# Shaping a minibinder for a PTS subunit IIA

The target was subunit IIA of a PTS sugar transporter from Halobacillus, or possibly one domain of it.

Target sequence: MNKKRVRVSSPFSGKLVQLTDISKQKFSNKMMGEGIAIEPTEGEMAAPVSGEVTQIFPTKHAVNLLTDTGVELLIQVGIDAENLEGVGFETNIKEKSRVSTGDSLITFDLAKVSRELTGLASPIVIMNRNKVAQFSYTSKTHVIKGETIIMELELTE

The starting design was a helical binder of 81 residues: GNYGAGFLLDYFEPELSKKITPEEKEAVEEAMLELFELADRAGDLRIFQRAMNKILAETKDGEEIYRRIKANAEKLRRRLQ

A model of the two together, with the target as the first chain:
Amino acid sequence: MNKKRVRVSSPFSGKLVQLTDISKQKFSNKMMGEGIAIEPTEGEMAAPVSGEVTQIFPTKHAVNLLTDTGVELLIQVGIDAENLEGVGFETNIKEKSRVSTGDSLITFDLAKVSRELTGLASPIVIMNRNKVAQFSYTSKTHVIKGETIIMELELTE
Amino acid sequence: GNYGAGFLLDYFEPELSKKITPEEKEAVEEAMLELFELADRAGDLRIFQRAMNKILAETKDGEEIYRRIKANAEKLRRRLQ
């Protein structure tokens, strides 16, 4: 009976959205992987779980985060944000550092980024879905960073 | 569930384009997509992300980039058989 679970809070305050209407991106419409997207209303990405920061993208728009239970998440601000080459993004966390749910990971100039990106829909993806037996998603349409649980993951182990 | 992992491919495509010729582009992108699809089939997209990060960090020659992506894909394909 002792199934392990990971509760994932929202990395952004904003609105749950689908990626289907976002852009003419060559690959963004691929229906692969497992995750959810939020359109942020504030310029901050918060840690959705406690864990270790395993990568901060050199473009400062995305991070990988590894939970203590071995699930790895990838959180990205918007679509095409790598093309900004870090302009409008800031971070004070370091790779290999530990964070707690709600800690600030990335701050960004929401107004500037919104004008320059193809879309603000910001995915959070489970990188190693083979560790997860069951995914449960929130029915809420509006979420608060570091607070609203958006996914619950029942682990295979 | 909601999906969206294709954005990871879109992240790597411009990074590849900085290191490959226009003539190499279609083949390299096809190889990248193959590796991504195999990693997704394995249930672990970290295989794709880590391979691409390593290849781009170590390799500037488009022919070698292609060959290394294909080698990673072939290795993963054999693992899944």

The site on the target took in a loop carrying Phe27 and Met32, a nonpolar patch around Leu74 and Pro123, a flank with Phe57 and Glu82, and an edge running from Met127 to Asn130. All structures and effects on binding here were computed, not measured. Each variant was built on the working design, the best so far, and compared with it. Replacements always refer to the binder, and they came in groups, so no single one can be assigned an outcome.

## Helix 1 and the binder's connecting loop

The first variant was Y3F + D10S + G43P. Tyr3 had rested on target Met32, Asp10 had hydrogen-bonded to target Ser28, and Gly43 had paired its backbone with target Arg129 and Asn130. In silico, affinity declined sharply, and no reliable complex emerged. Proline lacks a backbone NH and restricts turns, so it may have disrupted the loop pairing.

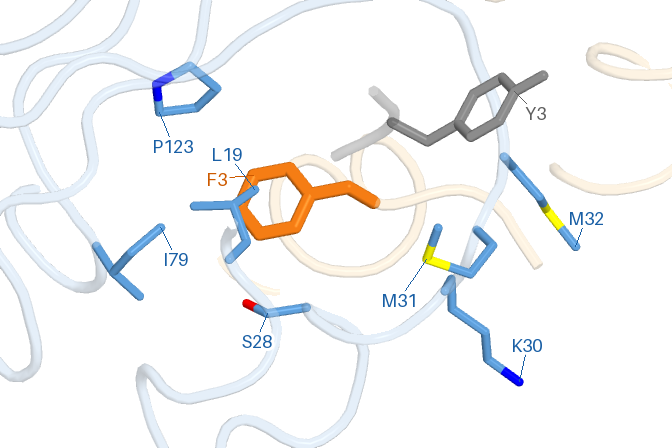
Y3F, overlaid on the earlier pose near target Leu19, Met31 and Met32, with the old side chain gray, the new one orange and target residues blue. Only one of the repeated predictions is pictured each time, with dashes for its possible hydrogen bonds; the text follows the consensus of the predictions, so the two can differ.

In G6K + F7N + E29K + D44N, Gly6 had skimmed the target's Phe27 loop and Phe7 had covered its Leu74, Gln76, Pro123 and Val125. Glu29 had formed a salt bridge with target Lys26, and Asp44 had met target Asn128. This variant showed far poorer predicted binding and no dependable pose. A polar residue on a greasy patch and a lysine facing a lysine were both plausible causes.

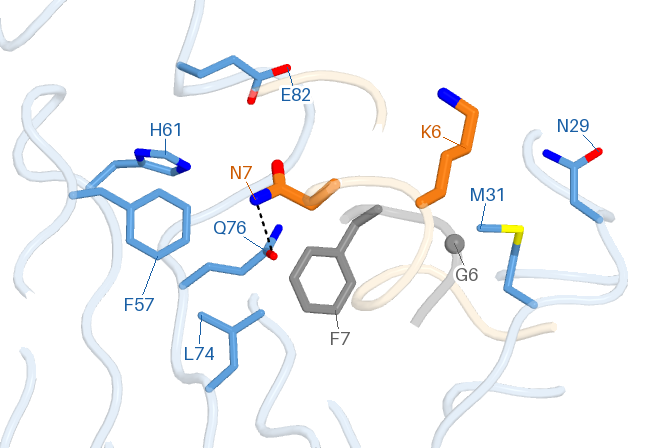
F7N and G6K, with target Met31, Phe57, Leu74 and Gln76.

Next came F36L + R46I + N53Y. Phe36 had touched target Met32, Arg46 had salt-bridged to target Glu72, and Asn53 had hydrogen-bonded to target Gln55. This binder was predicted to stick less well than the working design. Ile46 still reached Glu72 but could not pair with its charge, and Tyr53 lay against Gln55 without the hydrogen bond. The pose also moved, costing binder Phe7 much of its packing.

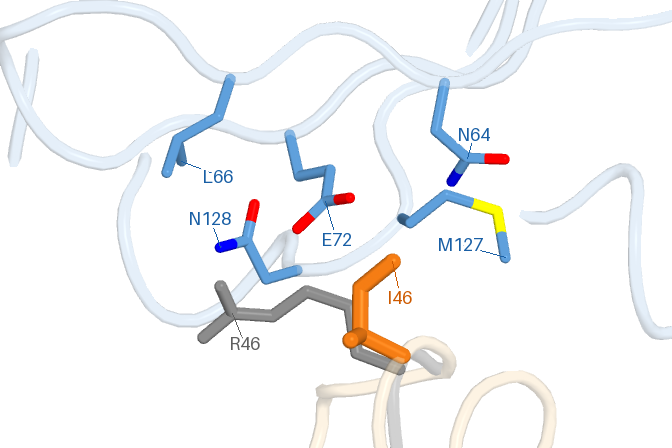
R46I, with target Glu72, Met127 and Asn128.

D10V + P14Y + G43V + R46H removed Asp10's bonds to target Ser28 and Arg46's bridge to target Glu72. It also replaced Pro14, which had grazed target Asn83, and Gly43, the backbone partner of target Arg129. Computed affinity stood far below that of the working design, with no credible pose. Like proline, valine may have been unable to follow a turn suited to glycine.

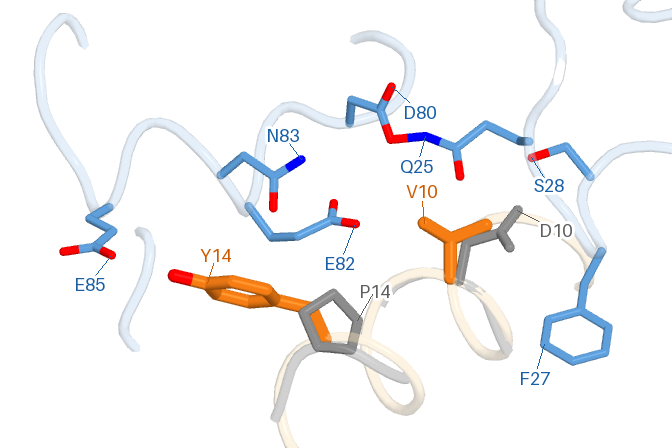
D10V and P14Y, overlaid on the earlier pose near target Ser28, Glu82 and Asn83.

## Around the target's Met32 and Phe27

In A5K + F36I + D44E, Ala5 had shared a backbone hydrogen bond with target Met32, Phe36 had leaned on that methionine, and Asp44 had lain against target Asn128. We would expect much weaker binding from this variant. Lys5 found no lasting partner, Ile36 moved to target Lys30, and Glu44 made only glancing contact. The binder shifted and Leu8 and Leu9 lost their packing, suggesting that helix 1 had been unseated.

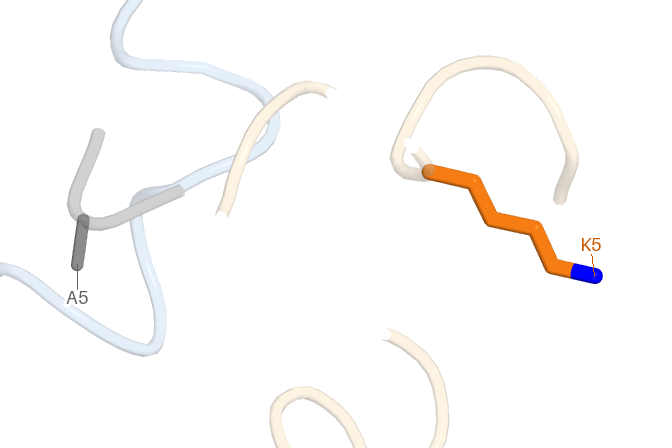
A5K, with the old binder overlaid on the new pose and no target residue near enough to draw.

N2H + Y11I + M32W + D44S changed Asn2, loosely near target Glu34, and Tyr11, nestled against target Phe57, His61 and Glu82. The binder's own Met32 had touched target Phe27, and Asp44 target Asn128. Against the target, this form was predicted to perform far worse, and it could not be placed reliably. Isoleucine may have been too short to fill the tyrosine's space.

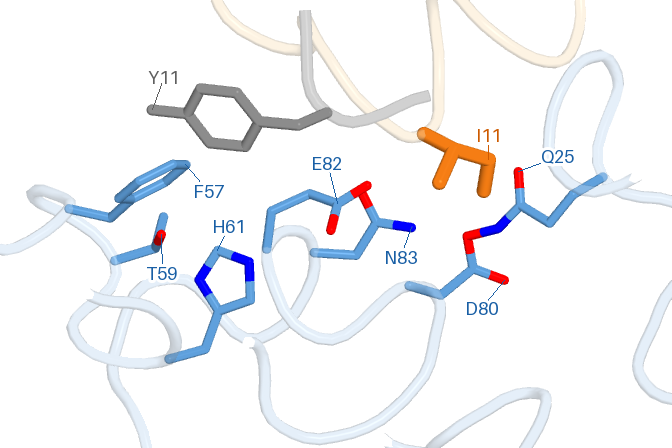
Y11I, overlaid on the earlier pose near target Phe57, His61 and Glu82.

In A5M + K18A + R41Y + A42V, only Ala5 had held a firm contact, its backbone bond to target Met32. Lys18 had no partner, while Arg41 and Ala42 had brushed target Arg129 and Asn130. In silico, affinity fell steeply. Met5 touched Met32 but lost the bond, and binder Asp10 gave up a bond to target Ser28 and approached the like-charged Glu82. Extra bulk at position 5 may have displaced the helix.

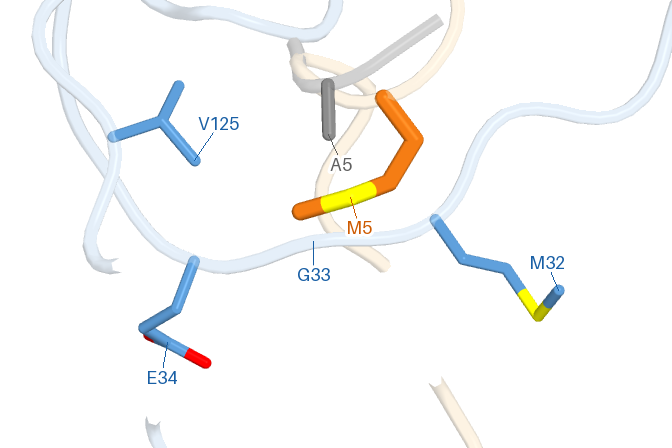
A5M, with target Met32, Gly33, Glu34 and Val125.

L9F + E29S + D40E + R46E altered Leu9, which had rested on target Phe27, and the salt bridges from Glu29, Asp40 and Arg46 to target Lys26, Arg129 and Glu72, respectively. The variant showed much poorer modelled binding and no trustworthy pose. Putting a glutamate opposite Glu72 probably turned attraction into repulsion.

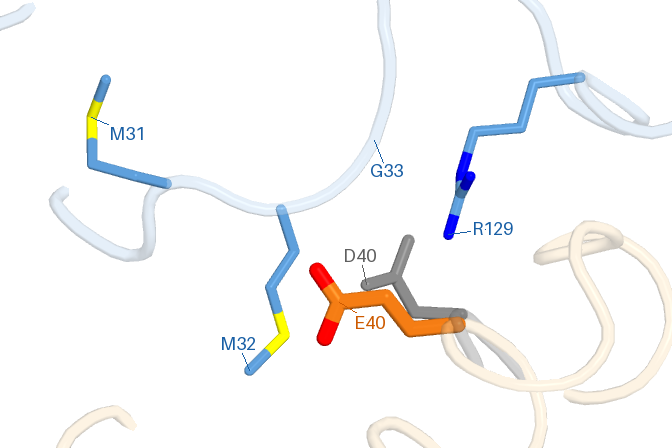
D40E, overlaid on the earlier pose near target Met32, Gly33 and Arg129.

In L8V + D10N + E37N, Leu8 had contacted target Leu74, Asp10 had bonded to target Ser28, and Glu37 had lain against target Met32. This binder was predicted to stick about as well as the working design, which was retained. Val8 met target Met127, Asn10 lost the Ser28 bonds, and Asn37 bonded to target Lys30. New backbone bonds from binder Tyr3 and Gly6 may have compensated, so Asp10's bonds appeared dispensable in this setting.

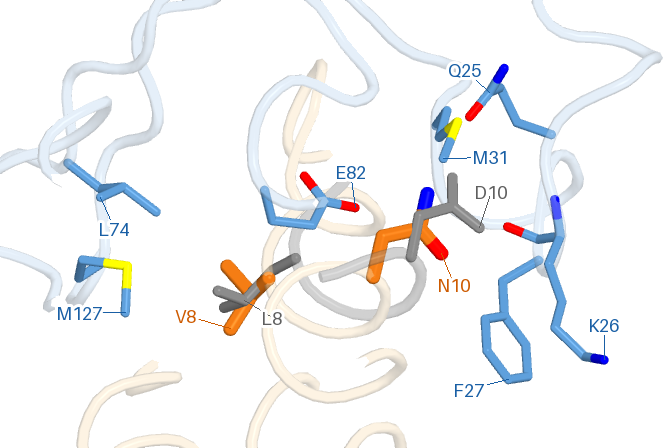
D10N and L8V, with target Gln25, Phe27, Leu74 and Met127.

## The binder's N-terminus and the face of helix 1

G1P + N2Y + R50K + A71E changed Gly1 and Asn2, both loosely near target Glu34, along with Arg50, salt-bridged to target Glu72, and Ala71, which had no partner. Predicted affinity stood below that of the working design. Lys50 kept the charge but not the bridge, perhaps for lack of reach. The pose shifted, and binder Asp10 again drew close to target Glu82.

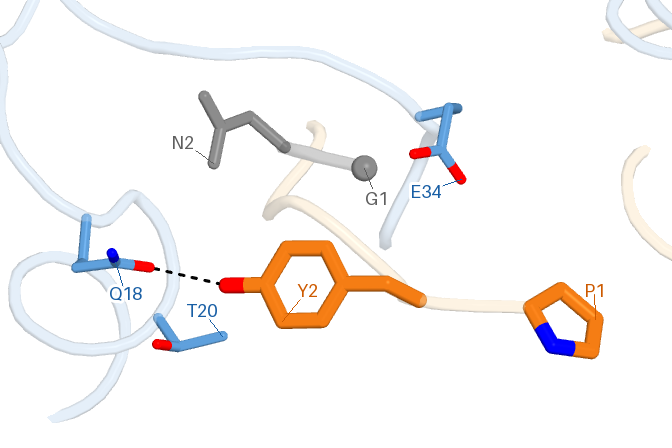
N2Y and G1P, with the old binder overlaid on the new pose, near target Gln18, Thr20 and Glu34.

In G1S + F7L + E13Y, Gly1 had grazed target Glu34, Phe7 had spanned the target's Leu74 patch, and Glu13 had touched target Phe27. We would expect stronger binding here, and this variant became the working design. Ser1 remained peripheral, Leu7 kept target Gln76 and Pro123, and Tyr13 lay against both Lys26 and Phe27. A tyrosine ring plausibly suited that aromatic neighbor and the lysine's hydrocarbon stem better than glutamate had.

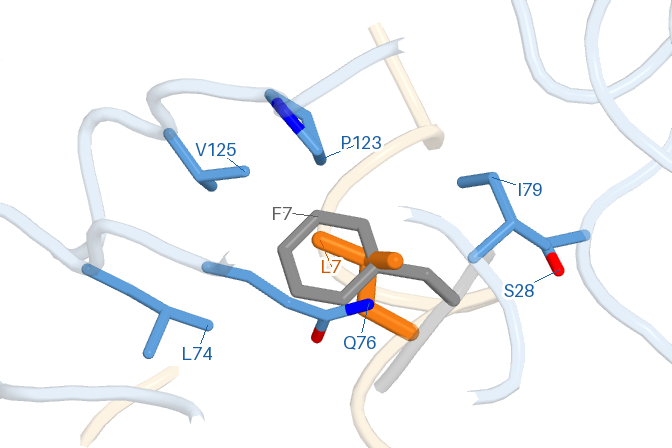
F7L, with target Leu74, Gln76, Pro123 and Val125.

Y3Q + L7I + Y11M + Y13F followed. On the target, Tyr3 had by then settled against Leu19 and Ile22, Leu7 against Gln76 and Pro123, Tyr11 against Phe57 and Glu82, and Tyr13 against Lys26 and Phe27. This form was predicted to perform worse. In a shifted pose, Gln3 and Phe13 made only faint contact, Ile7 kept just Pro123, and Met11 traded Glu82 for Leu74. Thinner packing along the helix was a likely reason.

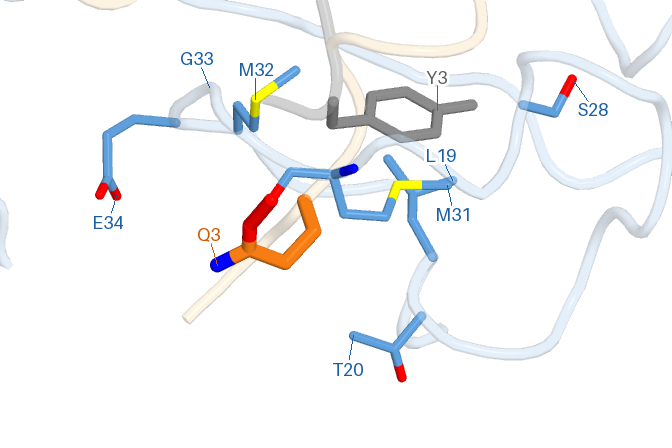
Y3Q, with target Leu19, Met31 and Met32.

In G4R + A5V + E29D, Gly4 and Ala5 had lightly touched target Val125 and Met32, respectively, and Glu29 had bridged to target Lys26. In silico, affinity declined. Arg4 and Val5 gained contacts, with target Met31 and Val125 among others, but Asp29 lost the salt bridge. The shorter acid may have fallen short of the lysine, and the added contacts evidently did not make up the difference.

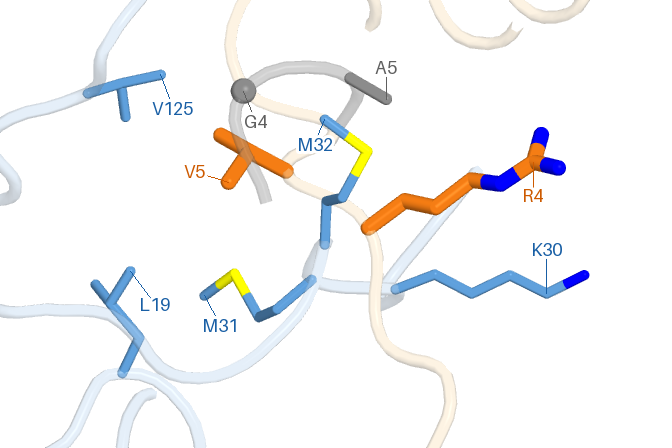
A5V and G4R, with target Lys30, Met31, Met32 and Val125.

G6Q + L8F + Y13E replaced Gly6, close to target Phe27 and Ser28, Leu8, against target Leu74 and Met127, and Tyr13, against target Lys26 and Phe27. The variant showed far poorer predicted binding. Phe8 kept the same partners and Gln6 reached Phe27, but Glu13 lost contact. The pose moved and binder Leu9 left Phe27, possibly because the larger side chains crowded the helix.

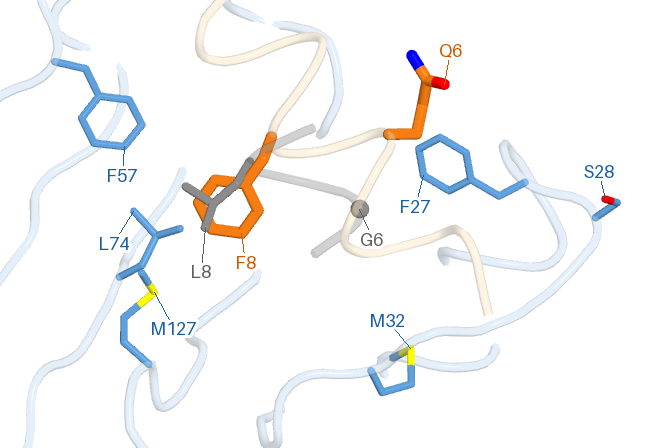
L8F and G6Q, with target Phe27, Leu74 and Met127.

In A5N + L9Y + D10R + L45D, Ala5 had brushed target Met32, while Leu9 and Asp10 had engaged the target's Phe27 loop. Leu45 had both rested on target Met127 and paired with its backbone. This binder was predicted to stick far less well, and no convincing complex formed. An aspartate against methionine, or bulkier residues beside Phe27, could each have contributed.

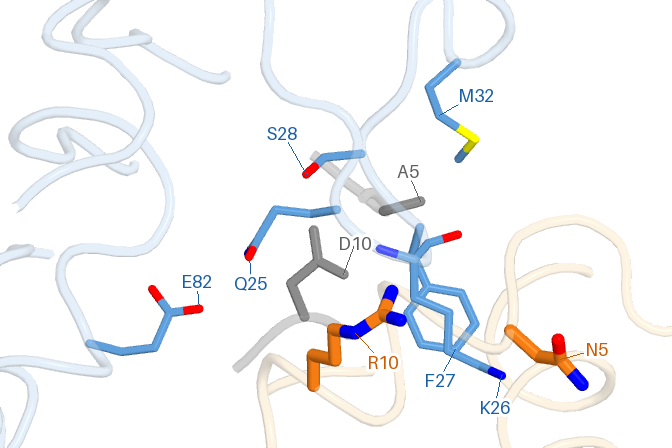
D10R and A5N, overlaid on the earlier pose near target Lys26, Phe27, Ser28 and Met32.

## The target's Glu82 flank and neighboring contacts

F12Y + P14F + L38A + F48P changed only residues that had lacked a steady target partner. Predicted affinity stood above that of the working design, and this variant took its place. Tyr12 hydrogen-bonded to target Gln55, and Phe14 lay across target Glu82, Asn83 and Glu85, while Ala38 and Pro48 stayed out of contact. Binder Ser1 and Tyr3 also gained backbone bonds to target Glu34. The wider footprint probably helped, as may the removal of proline from helix 1. Tyrosine at 14 had accompanied a large predicted loss earlier, but alongside changes to Asp10, Gly43 and Arg46.

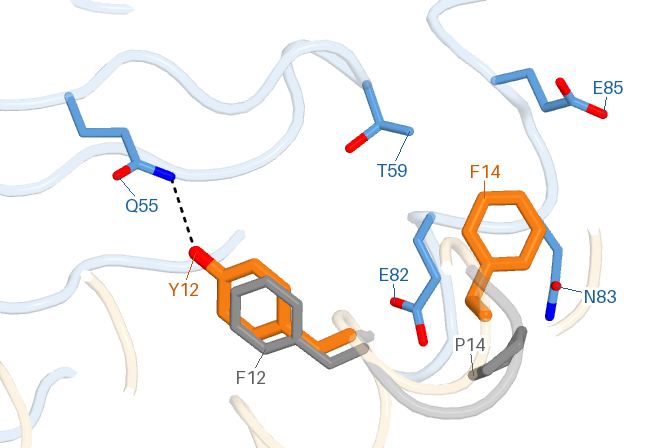
P14F and F12Y, with target Gln55, Glu82, Asn83 and Glu85.

S1G + L7F + F14P restored starting residues where Ser1 had bonded to target Glu34, Leu7 had met target Leu74 and Pro123, and Phe14 had covered the Glu82 flank. We would expect weaker binding from this variant. Gly1 lost the bond, Phe7 turned toward target Ser28 and Ile79, and Pro14 made no lasting contact. Binder Lys18 also lost a salt bridge to target Glu85, consistent with that flank contributing to the earlier gain.

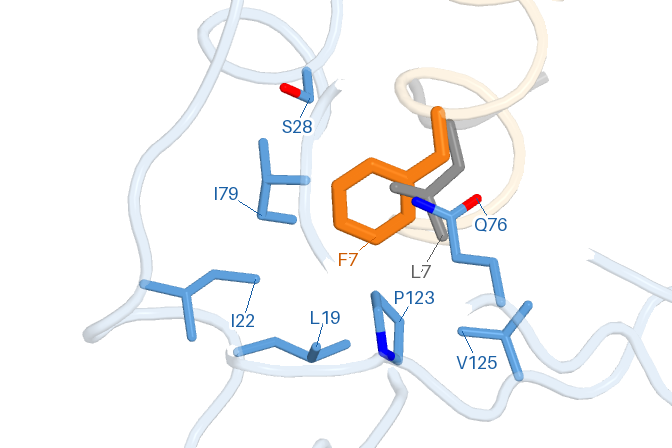
L7F, with target Ser28, Ile79 and Pro123.

In L9I + Y11F + E29P + L45F, the target partners had been Phe27 and Met31 for Leu9, Phe57, His61 and Glu82 for Tyr11, Lys26 and Phe27 for Glu29, and Met127 for Leu45. This form was predicted to perform far worse. Phe45 preserved its contacts, but Ile9 lost Met31, Phe11 lost His61 and Glu82, and Pro29 lost the salt bridge. The missing hydroxyl at 11 may have mattered, and proline may have distorted helix 2.

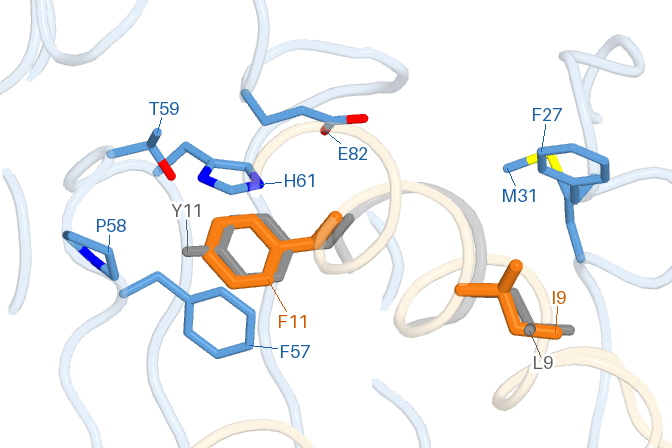
Y11F and L9I, with target Phe27, Met31, Phe57, His61 and Glu82.

In S1G + L9A + Y12F + T59E, Ser1 had bonded to target Glu34, Leu9 had touched target Phe27 and Met31, and Tyr12 had bonded to target Gln55. Thr59 had no partner. In silico, affinity was on par with the working design, which was kept. Gly1 retained the backbone bond and Ala9 still met Phe27, while Phe12 lost contact. Neither the Tyr12 hydroxyl nor a large residue at 9 therefore seemed essential.

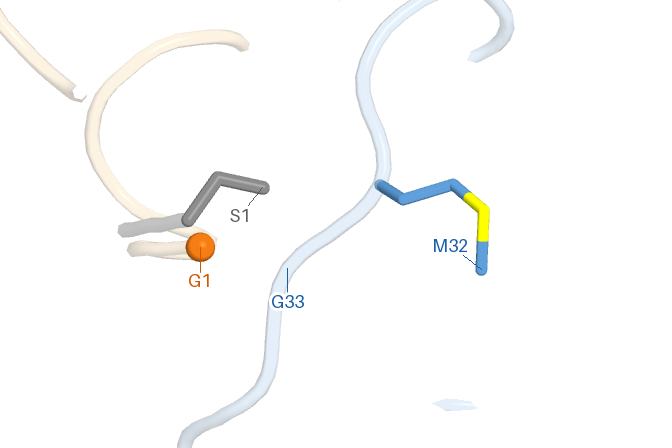
S1G, with target Met32 and Gly33.

## The whole interface

The best design carried G1S + F7L + E13Y and F12Y + P14F + L38A + F48P. Its interface was modelled with confidence, and its predicted binding was far better than that of the start.

Final sequence: SNYGAGLLLDYYYFELSKKITPEEKEAVEEAMLELFEAADRAGDLRIPQRAMNKILAETKDGEEIYRRIKANAEKLRRRLQ

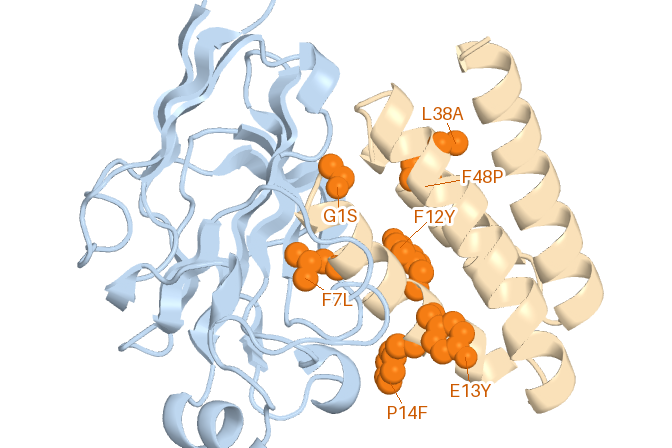
The final complex, with the target pale blue, the binder pale orange and side chains differing from the start as orange spheres.

The predictions favored a closely seated helix 1, with small residues at binder positions 4 to 6 and leucines at 7 and 8 against the target's Leu74 patch, although valine was tolerated at 8. Position 9 suited leucine or alanine beside target Phe27. Rings served well at Tyr3 near target Leu19, Tyr11 against Phe57 and His61, Tyr13 against Lys26 and Phe27, and Phe14 across the Glu82 flank.

Elsewhere, the models favored aspartate or asparagine at binder position 10, Glu29 opposite target Lys26, and Arg46 opposite target Glu72. They also favored keeping binder Gly43, Asp44 and Leu45 along the target's Met127 to Asn130 edge, where backbone pairing carried much of the contact.

The changes to avoid, judging from grouped replacements, were added bulk at binder positions 5 and 6, polar residues at 7 or 45, any alteration of the Gly43 turn, and loss of those salt bridges. Poses that brought binder Asp10 toward target Glu82 also repeatedly went with weaker predicted binding.